Client: My target is an archaeal VapC ribonuclease: MHCLGANALIDYLEGEPKIATFLEETDRRPLFASTIALHEVFVGAARLRGRSGVADARSDLDWVEPLELSPGGAAEAAVIDAELRDAGTPIGAMDTIIAGTVRDAGATLVTADGHFDAVRDLDVRRYR
My starting design is an antibody Fv: VH: EVQLVESGGGLVQPGGSLKLSCAASGFPFLLNKMNWVRQAPGKGLEWVARIRNKFKNYDTYYADSVKDRFTISRDDSKNTAYLQMNNLKTEDTAVYYCARFNLFFYNPSEYWGQGTLVTVSS VL: QTVVTQEPSLTVSPGGTVTLTCGSSTGALTTDNSPNWVQQKPGQAPRGLIGSTSKRISGTPARFSGSLLGGKAALTLSGVQPEDEAEYYCLLIGTSYAVFGGGTKLTVL

In silico complex, binder last:
Amino acid sequence: MHCLGANALIDYLEGEPKIATFLEETDRRPLFASTIALHEVFVGAARLRGRSGVADARSDLDWVEPLELSPGGAAEAAVIDAELRDAGTPIGAMDTIIAGTVRDAGATLVTADGHFDAVRDLDVRRYR
Amino acid sequence: EVQLVESGGGLVQPGGSLKLSCAASGFPFLLNKMNWVRQAPGKGLEWVARIRNKFKNYDTYYADSVKDRFTISRDDSKNTAYLQMNNLKTEDTAVYYCARFNLFFYNPSEYWGQGTLVTVSS
Amino acid sequence: QTVVTQEPSLTVSPGGTVTLTCGSSTGALTTDNSPNWVQQKPGQAPRGLIGSTSKRISGTPARFSGSLLGGKAALTLSGVQPEDEAEYYCLLIGTSYAVFGGGTKLTVL
Repeated sequence: MHCLGANALIDYLEGEPKIATFLEETDRRPLFASTIALHEVFVGAARLRGRSGVADARSDLDWVEPLELSPGGAAEAAVIDAELRDAGTPIGAMDTIIAGTVRDAGATLVTADGHFDAVRDLDVRRYR
Repeated sequence: EVQLVESGGGLVQPGGSLKLSCAASGFPFLLNKMNWVRQAPGKGLEWVARIRNKFKNYDTYYADSVKDRFTISRDDSKNTAYLQMNNLKTEDTAVYYCARFNLFFYNPSEYWGQGTLVTVSS
Repeated sequence: QTVVTQEPSLTVSPGGTVTLTCGSSTGALTTDNSPNWVQQKPGQAPRGLIGSTSKRISGTPARFSGSLLGGKAALTLSGVQPEDEAEYYCLLIGTSYAVFGGGTKLTVL
């Protein structure tokens, strides 16, 4: 079960070669994205083109299954925040929620962001 | 470097058929929507057709002037887009460009081929 | 059927400033319409200049700027060079369509 991070979604929309390689090499099955990662994409689209930008981004990504923030994911995000503070390696609040959602689901996070490497017991696939 | 290379242009009689090819390299063809744009001699640019990527089920769109006569397709294994042109008319005479537009996001990009000439004449 | 209207021709002196405009038959343009600008020099393939109203495409000189002005898209060239002599097309793109304007022929004298 692969969950695309915000930079993977943006790279897909922009045609970045390394995400293309990942998508070609990964067997077909539902790919997921945290609704927090989707929100980050939609903020950028809204800044560029308002409601039409968001509508186009939603349509372009409608093949991605949303992975919603659950109480379990929220609890896991809180545990991750505590673990990272104890290790002296904090990450941003939104990234902690993404990591918690993905770890709670037992999924693999597909990302270009090295900050997630600090999260224990999170499967991370770095496509670039 | 990005390249788009059109081929298959030539002289054809009205009512005839022709298939154009656009070979792409230097960018991830798999992720991109592809377009055909034409330019009649001495005239402006006219968009002809678009095909979406496989994640959008290869959905296609056409200008009204070519709908039901032209078919856009692609072969991702060959990084190639195609334009099948049937029932050609003299007003279809133009240089045909393939193009990749990525204009709505953080890093807009736009690529054009050099074009291939289609002449529809008796 | 959407018609995109541009000035047929404009003339500017080298080093001067000129603004090309682009209007739509369907109403005032906004950032939602995301107007784009394409340059074509004689005998050459088209080249993208501006996407998303104002975003320079890589390789576009800084003297080109895109904006909205009074419900129209605007392409402003500041410090025009002789090599800017070309035809300029406004382009509106949606999911299922694309419409070019008639083009503005810019003469640099």
Where do they meet?

Consultant: At a mostly helical site, numbering each chain sequentially. CDR-H1 covers target Gly15, Pro17 and Ala20, while CDR-H3 hydrogen-bonds to target Glu14. CDR-H2 meets the target's hydrophobic Tyr12, Leu23 and Trp63 and acidic Asp60 and Asp62. The light chain reaches target Arg49, Ser52 and Asp56. All structures and effects here are predictions, untested by experiment. Each variant is compared with the template, the best design so far.

Client: What does heavy-chain P28G do in CDR-H1?

Consultant: It ranks about level, so the template stays. Proline rests against target Gly15, Pro17 and Ala20, whereas glycine only grazes the first two. New contacts elsewhere may compensate, including a salt bridge from heavy-chain Lys33 to target Asp60.

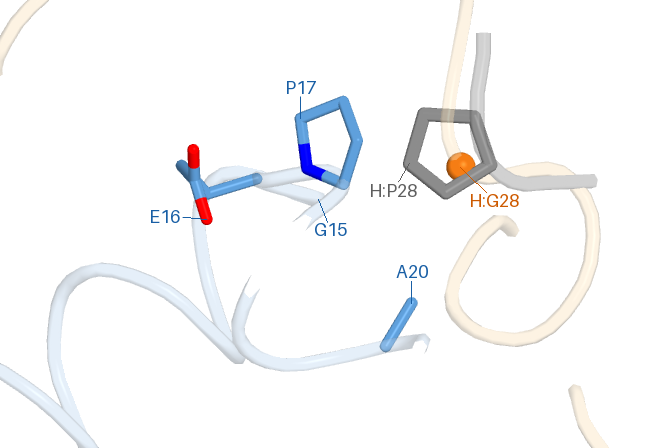
Heavy-chain P28G near target Gly15, Pro17 and Ala20, with the old side chain gray, the new one orange and target residues blue. In every panel, a dashed line is a polar contact in that particular model; only those that persist from model to model count as bonds in the text.

Client: And heavy-chain F104E, in CDR-H3?

Consultant: It is computed to be neutral and is not kept. Both side chains lie against target Arg49. Glutamate could complement that positive charge, but no salt bridge appears.

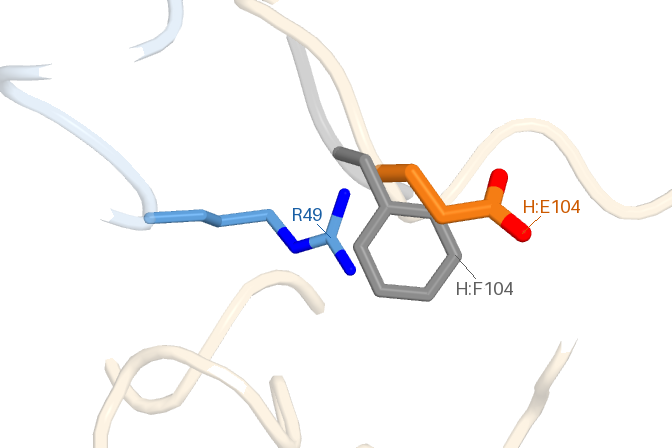
Heavy-chain F104E beside target Arg49.

Client: What about heavy-chain K56F, N102T and F104Y together?

Consultant: That is a large predicted loss. In the template's CDR-H2, Lys56 pairs with target Asp62 and hydrogen-bonds to the Ser59 backbone. In CDR-H3, Asn102 bonds to the target's Glu14 backbone and Phe104 meets Arg49. The variant cannot be placed reliably, so disruption of those polar contacts is only a plausible cause.

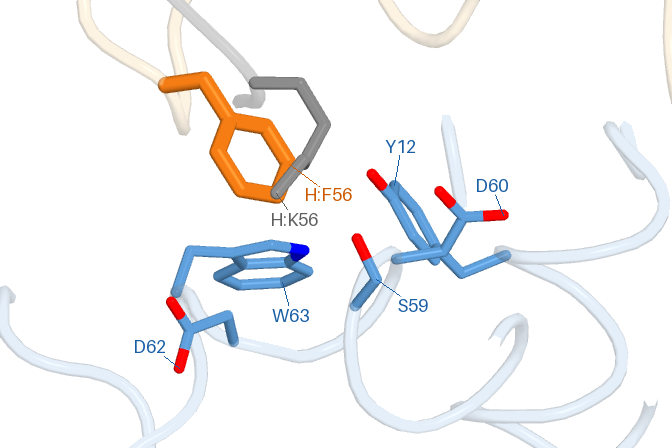
Heavy-chain K56F with target Ser59, Asp60 and Asp62.

Client: How does heavy-chain F104W fare with light-chain T31D and D32L, in CDR-L1?

Consultant: It ranks lower. Tryptophan trades target Arg49 for packing against Leu13 and Ala57 and a hydrogen bond to Asp60. Light-chain position 31 still skims target Leu48 and Arg49, and position 32 still touches Ser52. These contacts do not explain the loss.

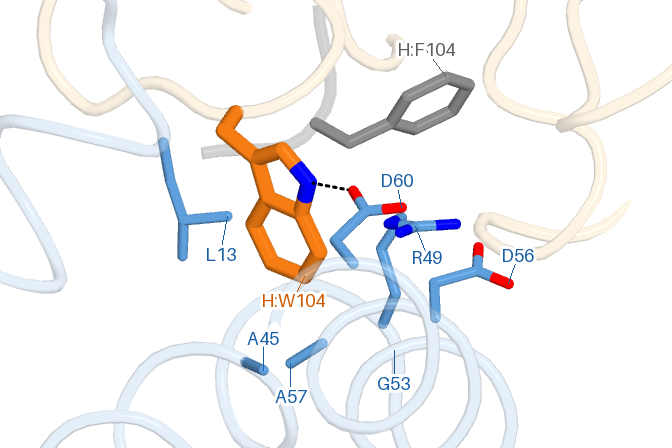
Heavy-chain F104W among target Leu13, Arg49, Ala57 and Asp60.

Client: And heavy-chain P28L and N53V with light-chain D32Y?

Consultant: That variant is far less likely to bind, by the model, and has no dependable bound structure. Heavy-chain Asn53, in CDR-H2, hydrogen-bonds to target Tyr12, which a valine side chain cannot do. The bulkier leucine and tyrosine might also fit poorly near target Pro17 and Ser52, respectively, but these effects cannot be separated.

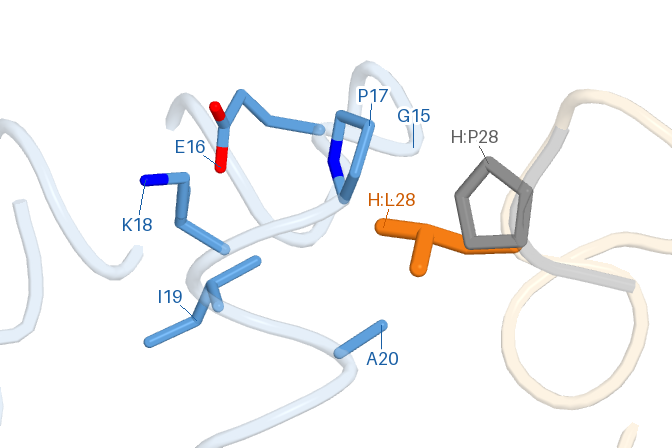
Heavy-chain P28L, overlaid on the earlier design's pose, near target Gly15, Pro17 and Ala20.

Client: What of heavy-chain L31I and F105M with light-chain T95R?

Consultant: This is a predicted gain, and all three enter the template. In CDR-H1, Ile31 keeps leucine's contacts with target Tyr12, Gly15 and Ala20. In CDR-H3, Met105 touches target Leu13 and Glu14 more lightly than phenylalanine, and heavy-chain Phe55 loses target Tyr12. In CDR-L3, Arg95 turns threonine's hydrogen bond with target Asp56 into a salt bridge and also reaches Ser59. A positive charge plausibly suits this acidic helix, though no replacement can take sole credit.

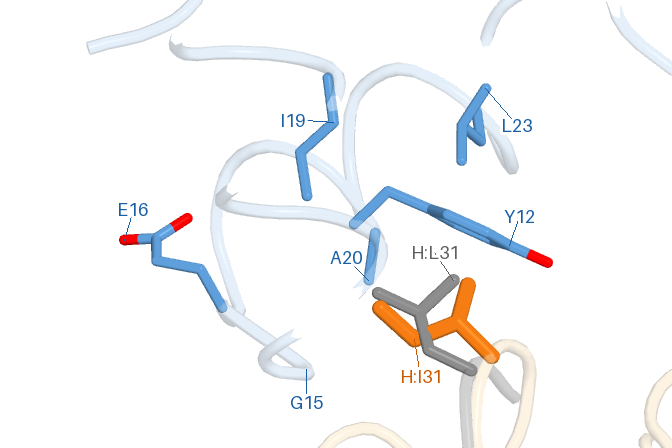
Heavy-chain L31I beside target Tyr12, Gly15 and Ala20.

Client: What does light-chain D32N do?

Consultant: The ranking hardly moves, and Asp32 stays. Asparagine keeps the contact with target Ser52 and adds hydrogen bonds to its side chain and the Arg51 and Ser52 backbone. Such bonds may merely repay the cost of displacing water.

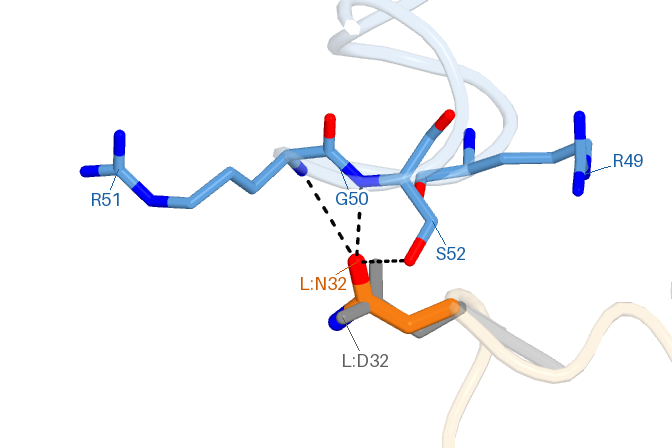
Light-chain D32N near target Arg51 and Ser52.

Client: And heavy-chain K56Y and N102V with light-chain R95Y?

Consultant: That is computed to be strongly unfavorable. Heavy-chain Tyr56 bonds to the target backbone from Ser59 to Leu61 and leans on Trp63, but lysine's salt bridge to Asp62 is gone. Heavy-chain Val102 loses the bond to target Glu14, and light-chain Tyr95 loses the bridge to target Asp56. These losses seem to outweigh the additions, even with heavy-chain Lys33 now pairing with target Asp60.

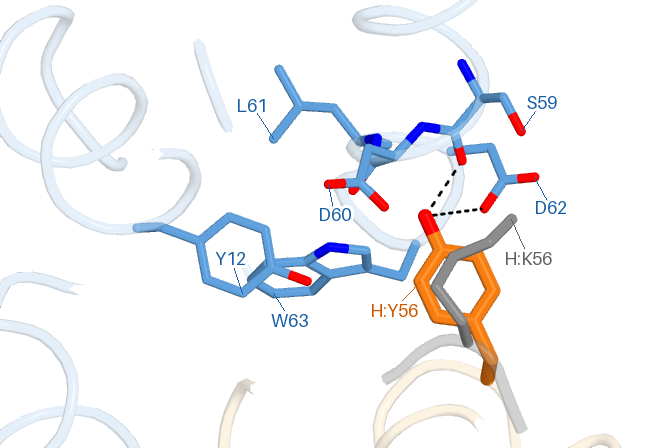
Heavy-chain K56Y with target Ser59, Asp60, Asp62 and Trp63.

Client: What about heavy-chain F104W alone?

Consultant: It ranks alongside the template and is not adopted. Here Phe104 only brushes target Leu48, while tryptophan settles against Leu13, Ala45 and Ala57. The extra hydrophobic contact brings no predicted benefit.

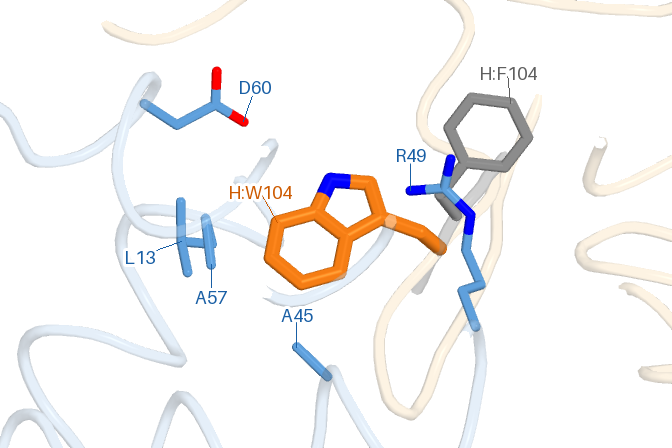
Heavy-chain F104W near target Leu13, Ala45 and Ala57.

Client: And light-chain R95Y alone?

Consultant: Predicted binding is about unchanged, so Arg95 stays. Tyrosine gives up the salt bridge to target Asp56 but hydrogen-bonds to Ser59, perhaps an even trade. The earlier large loss involving R95Y therefore points to heavy-chain K56Y, N102V or an effect of combining the replacements.

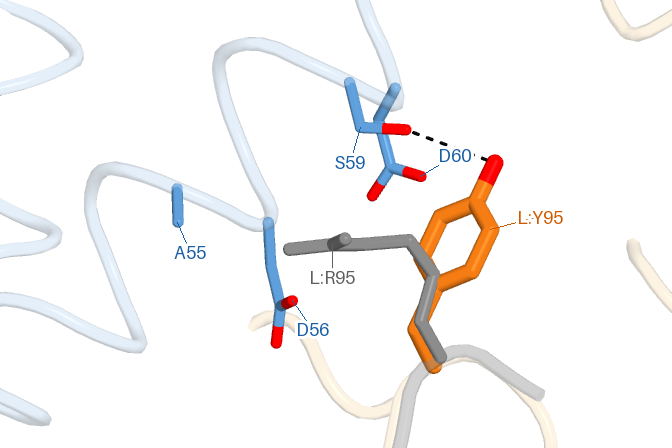
Light-chain R95Y beside target Asp56 and Ser59.

Client: How does light-chain D32E fare?

Consultant: It is predicted to boost binding and joins the template. Aspartate simply rests on target Ser52. Glutamate also touches Gly50, hydrogen-bonds to Ser52's side chain and backbone, and bonds through its own backbone to Arg49. Heavy-chain Asn102 gains packing against target Glu14 too. Since the charge is unchanged, and asparagine adds hydrogen bonds without a gain, the longer reach is the likely advantage.

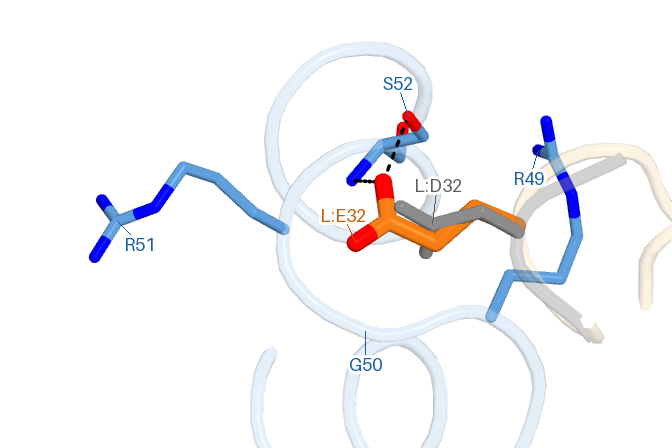
Light-chain D32E with target Arg49, Gly50 and Ser52.

Client: What does heavy-chain F104W do on this template?

Consultant: It is again computed to be neutral, and Phe104 remains. Contact shifts from target Arg49 to Leu13, Ala45 and Ala57, with a hydrogen bond to Asp60. The two arrangements appear to serve about equally.

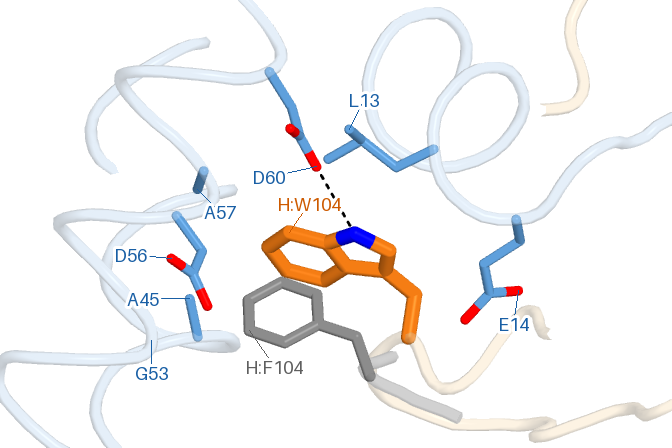
Heavy-chain F104W among target Leu13, Ala45, Ala57 and Asp60.

Client: Suppose heavy-chain F104W comes with heavy-chain Y106K and light-chain N33D?

Consultant: There is no clear predicted change, so none is kept. Tryptophan retains target Arg49 while adding Leu13, Ala45 and Ala57. In CDR-H3, the bond from Tyr106's backbone to target Glu14 fades to a glancing contact with lysine. Light-chain position 33 has no consistent target contact either way.

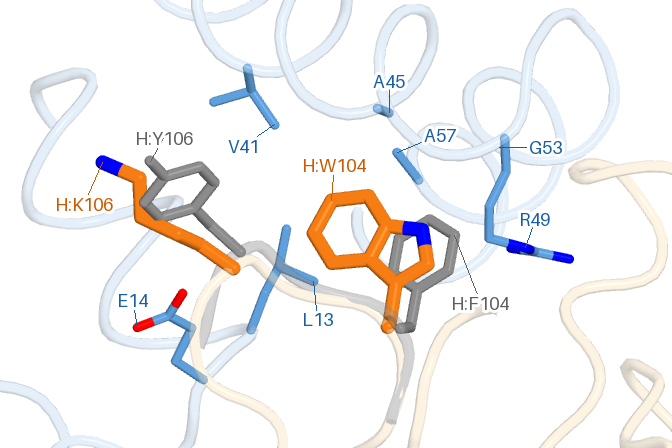
Heavy-chain F104W and Y106K near target Leu13, Glu14, Ala45 and Arg49.

Client: What about heavy-chain P28I?

Consultant: It is predicted to diminish binding. Isoleucine keeps target Pro17 and Ala20 but loses Gly15. Because glycine is tolerated, proline's rigidity seems unnecessary; more likely, a bulky branched side chain fits poorly against this target loop.

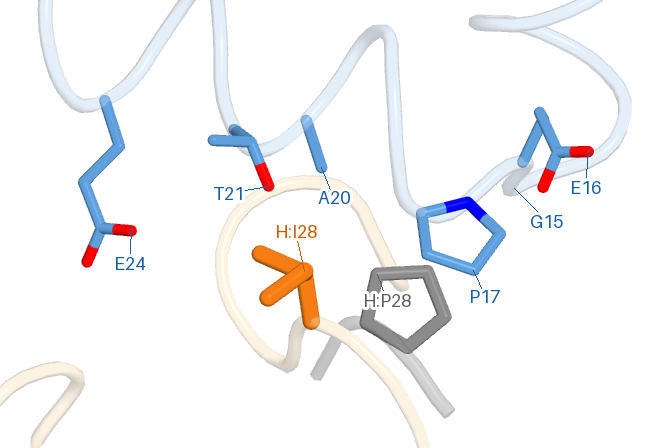
Heavy-chain P28I beside target Gly15, Pro17 and Ala20.

Client: And heavy-chain P28N and N107T with light-chain S34D?

Consultant: This variant ranks lower. Heavy-chain Asn28 loses target Gly15, as isoleucine does. Heavy-chain Thr107 turns a faint contact with target Glu14 into a backbone hydrogen bond, and light-chain Asp34, like serine, lies against target Arg49 without a salt bridge. Elsewhere in CDR-H3, Phe104 and Tyr106 gain packing while Asn102 and Met105 lose theirs around target Glu14. Either heavy-chain loop could be responsible.

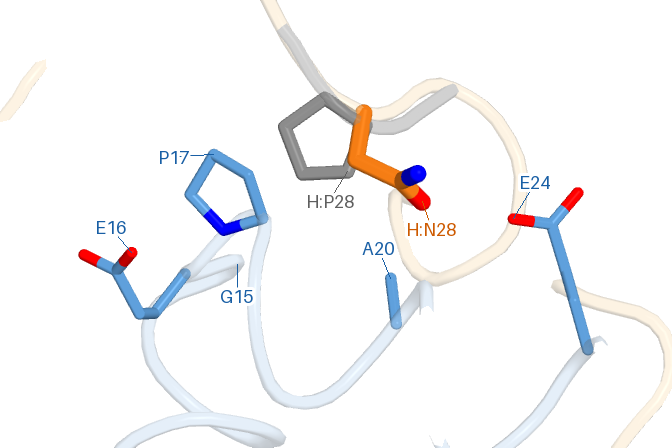
Heavy-chain P28N near target Gly15, Pro17 and Ala20.

Client: What does heavy-chain Y106K do by itself?

Consultant: It ranks about the same, and Tyr106 stays. The backbone bond to target Glu14 disappears, leaving lysine just within reach of Leu48, and heavy-chain Asn102 loses its packing against Glu14. Those particular contacts appear dispensable.

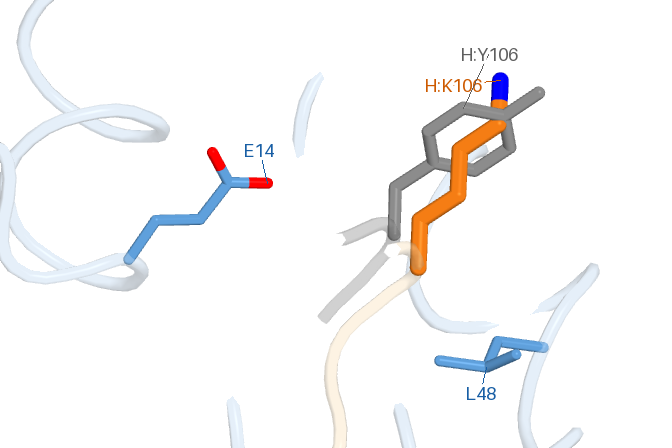
Heavy-chain Y106K with target Glu14 and Leu48.

Client: And heavy-chain N53M and F55D with light-chain S34Y?

Consultant: It ranks far lower, and its position on the target is too uncertain to show contacts. In the template, heavy-chain Asn53 bonds to target Tyr12, heavy-chain Phe55 covers target Leu23 and Trp63, and light-chain Ser34 meets target Arg49. A lost hydrogen bond, a charge on a hydrophobic patch or crowding by tyrosine could each contribute.

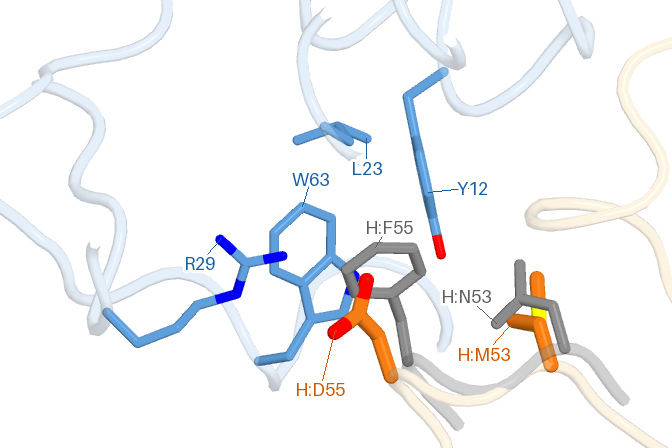
Heavy-chain F55D and N53M near target Tyr12, Leu23 and Trp63.

Client: Which design comes out best overall?

Consultant: The one carrying heavy-chain L31I and F105M with light-chain D32E and T95R. It ranks above the start, and its interface is predicted with confidence. Its sequence is: VH: EVQLVESGGGLVQPGGSLKLSCAASGFPFLINKMNWVRQAPGKGLEWVARIRNKFKNYDTYYADSVKDRFTISRDDSKNTAYLQMNNLKTEDTAVYYCARFNLFMYNPSEYWGQGTLVTVSS VL: QTVVTQEPSLTVSPGGTVTLTCGSSTGALTTENSPNWVQQKPGQAPRGLIGSTSKRISGTPARFSGSLLGGKAALTLSGVQPEDEAEYYCLLIGRSYAVFGGGTKLTVL

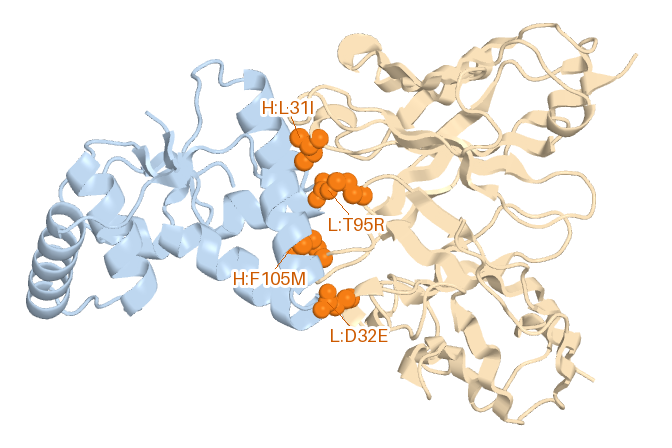
The final complex, with the target pale blue, the binder pale orange and side chains that differ from the start as orange spheres.

Client: So what does this target want from a binder?

Consultant: In the light chain, the predictions favor glutamate at 32, long enough to hydrogen-bond around target Arg49 to Ser52. That is the only gain traced to a single replacement. At 95 they accept arginine or tyrosine, facing target Asp56 and Ser59.

In the heavy chain, they favor compact proline or glycine at 28, and hydrophobic side chains at 31, 55 and 105 against target Tyr12, Trp63 and Leu13, respectively. They also favor keeping positive Arg52 and Lys56 opposite target Asp60 and Asp62, with Asn53 and Asn102 bonding to target Tyr12 and the Glu14 backbone. Apart from position 28, this heavy-chain advice rests on modelled contacts and combined replacements.

The predictions argue against branched bulk at heavy-chain 28, and against combinations that strip CDR-H2 of its polar contacts. Heavy-chain 104 and 106 tolerate quite different side chains, but added contact at 104 earns no predicted gain.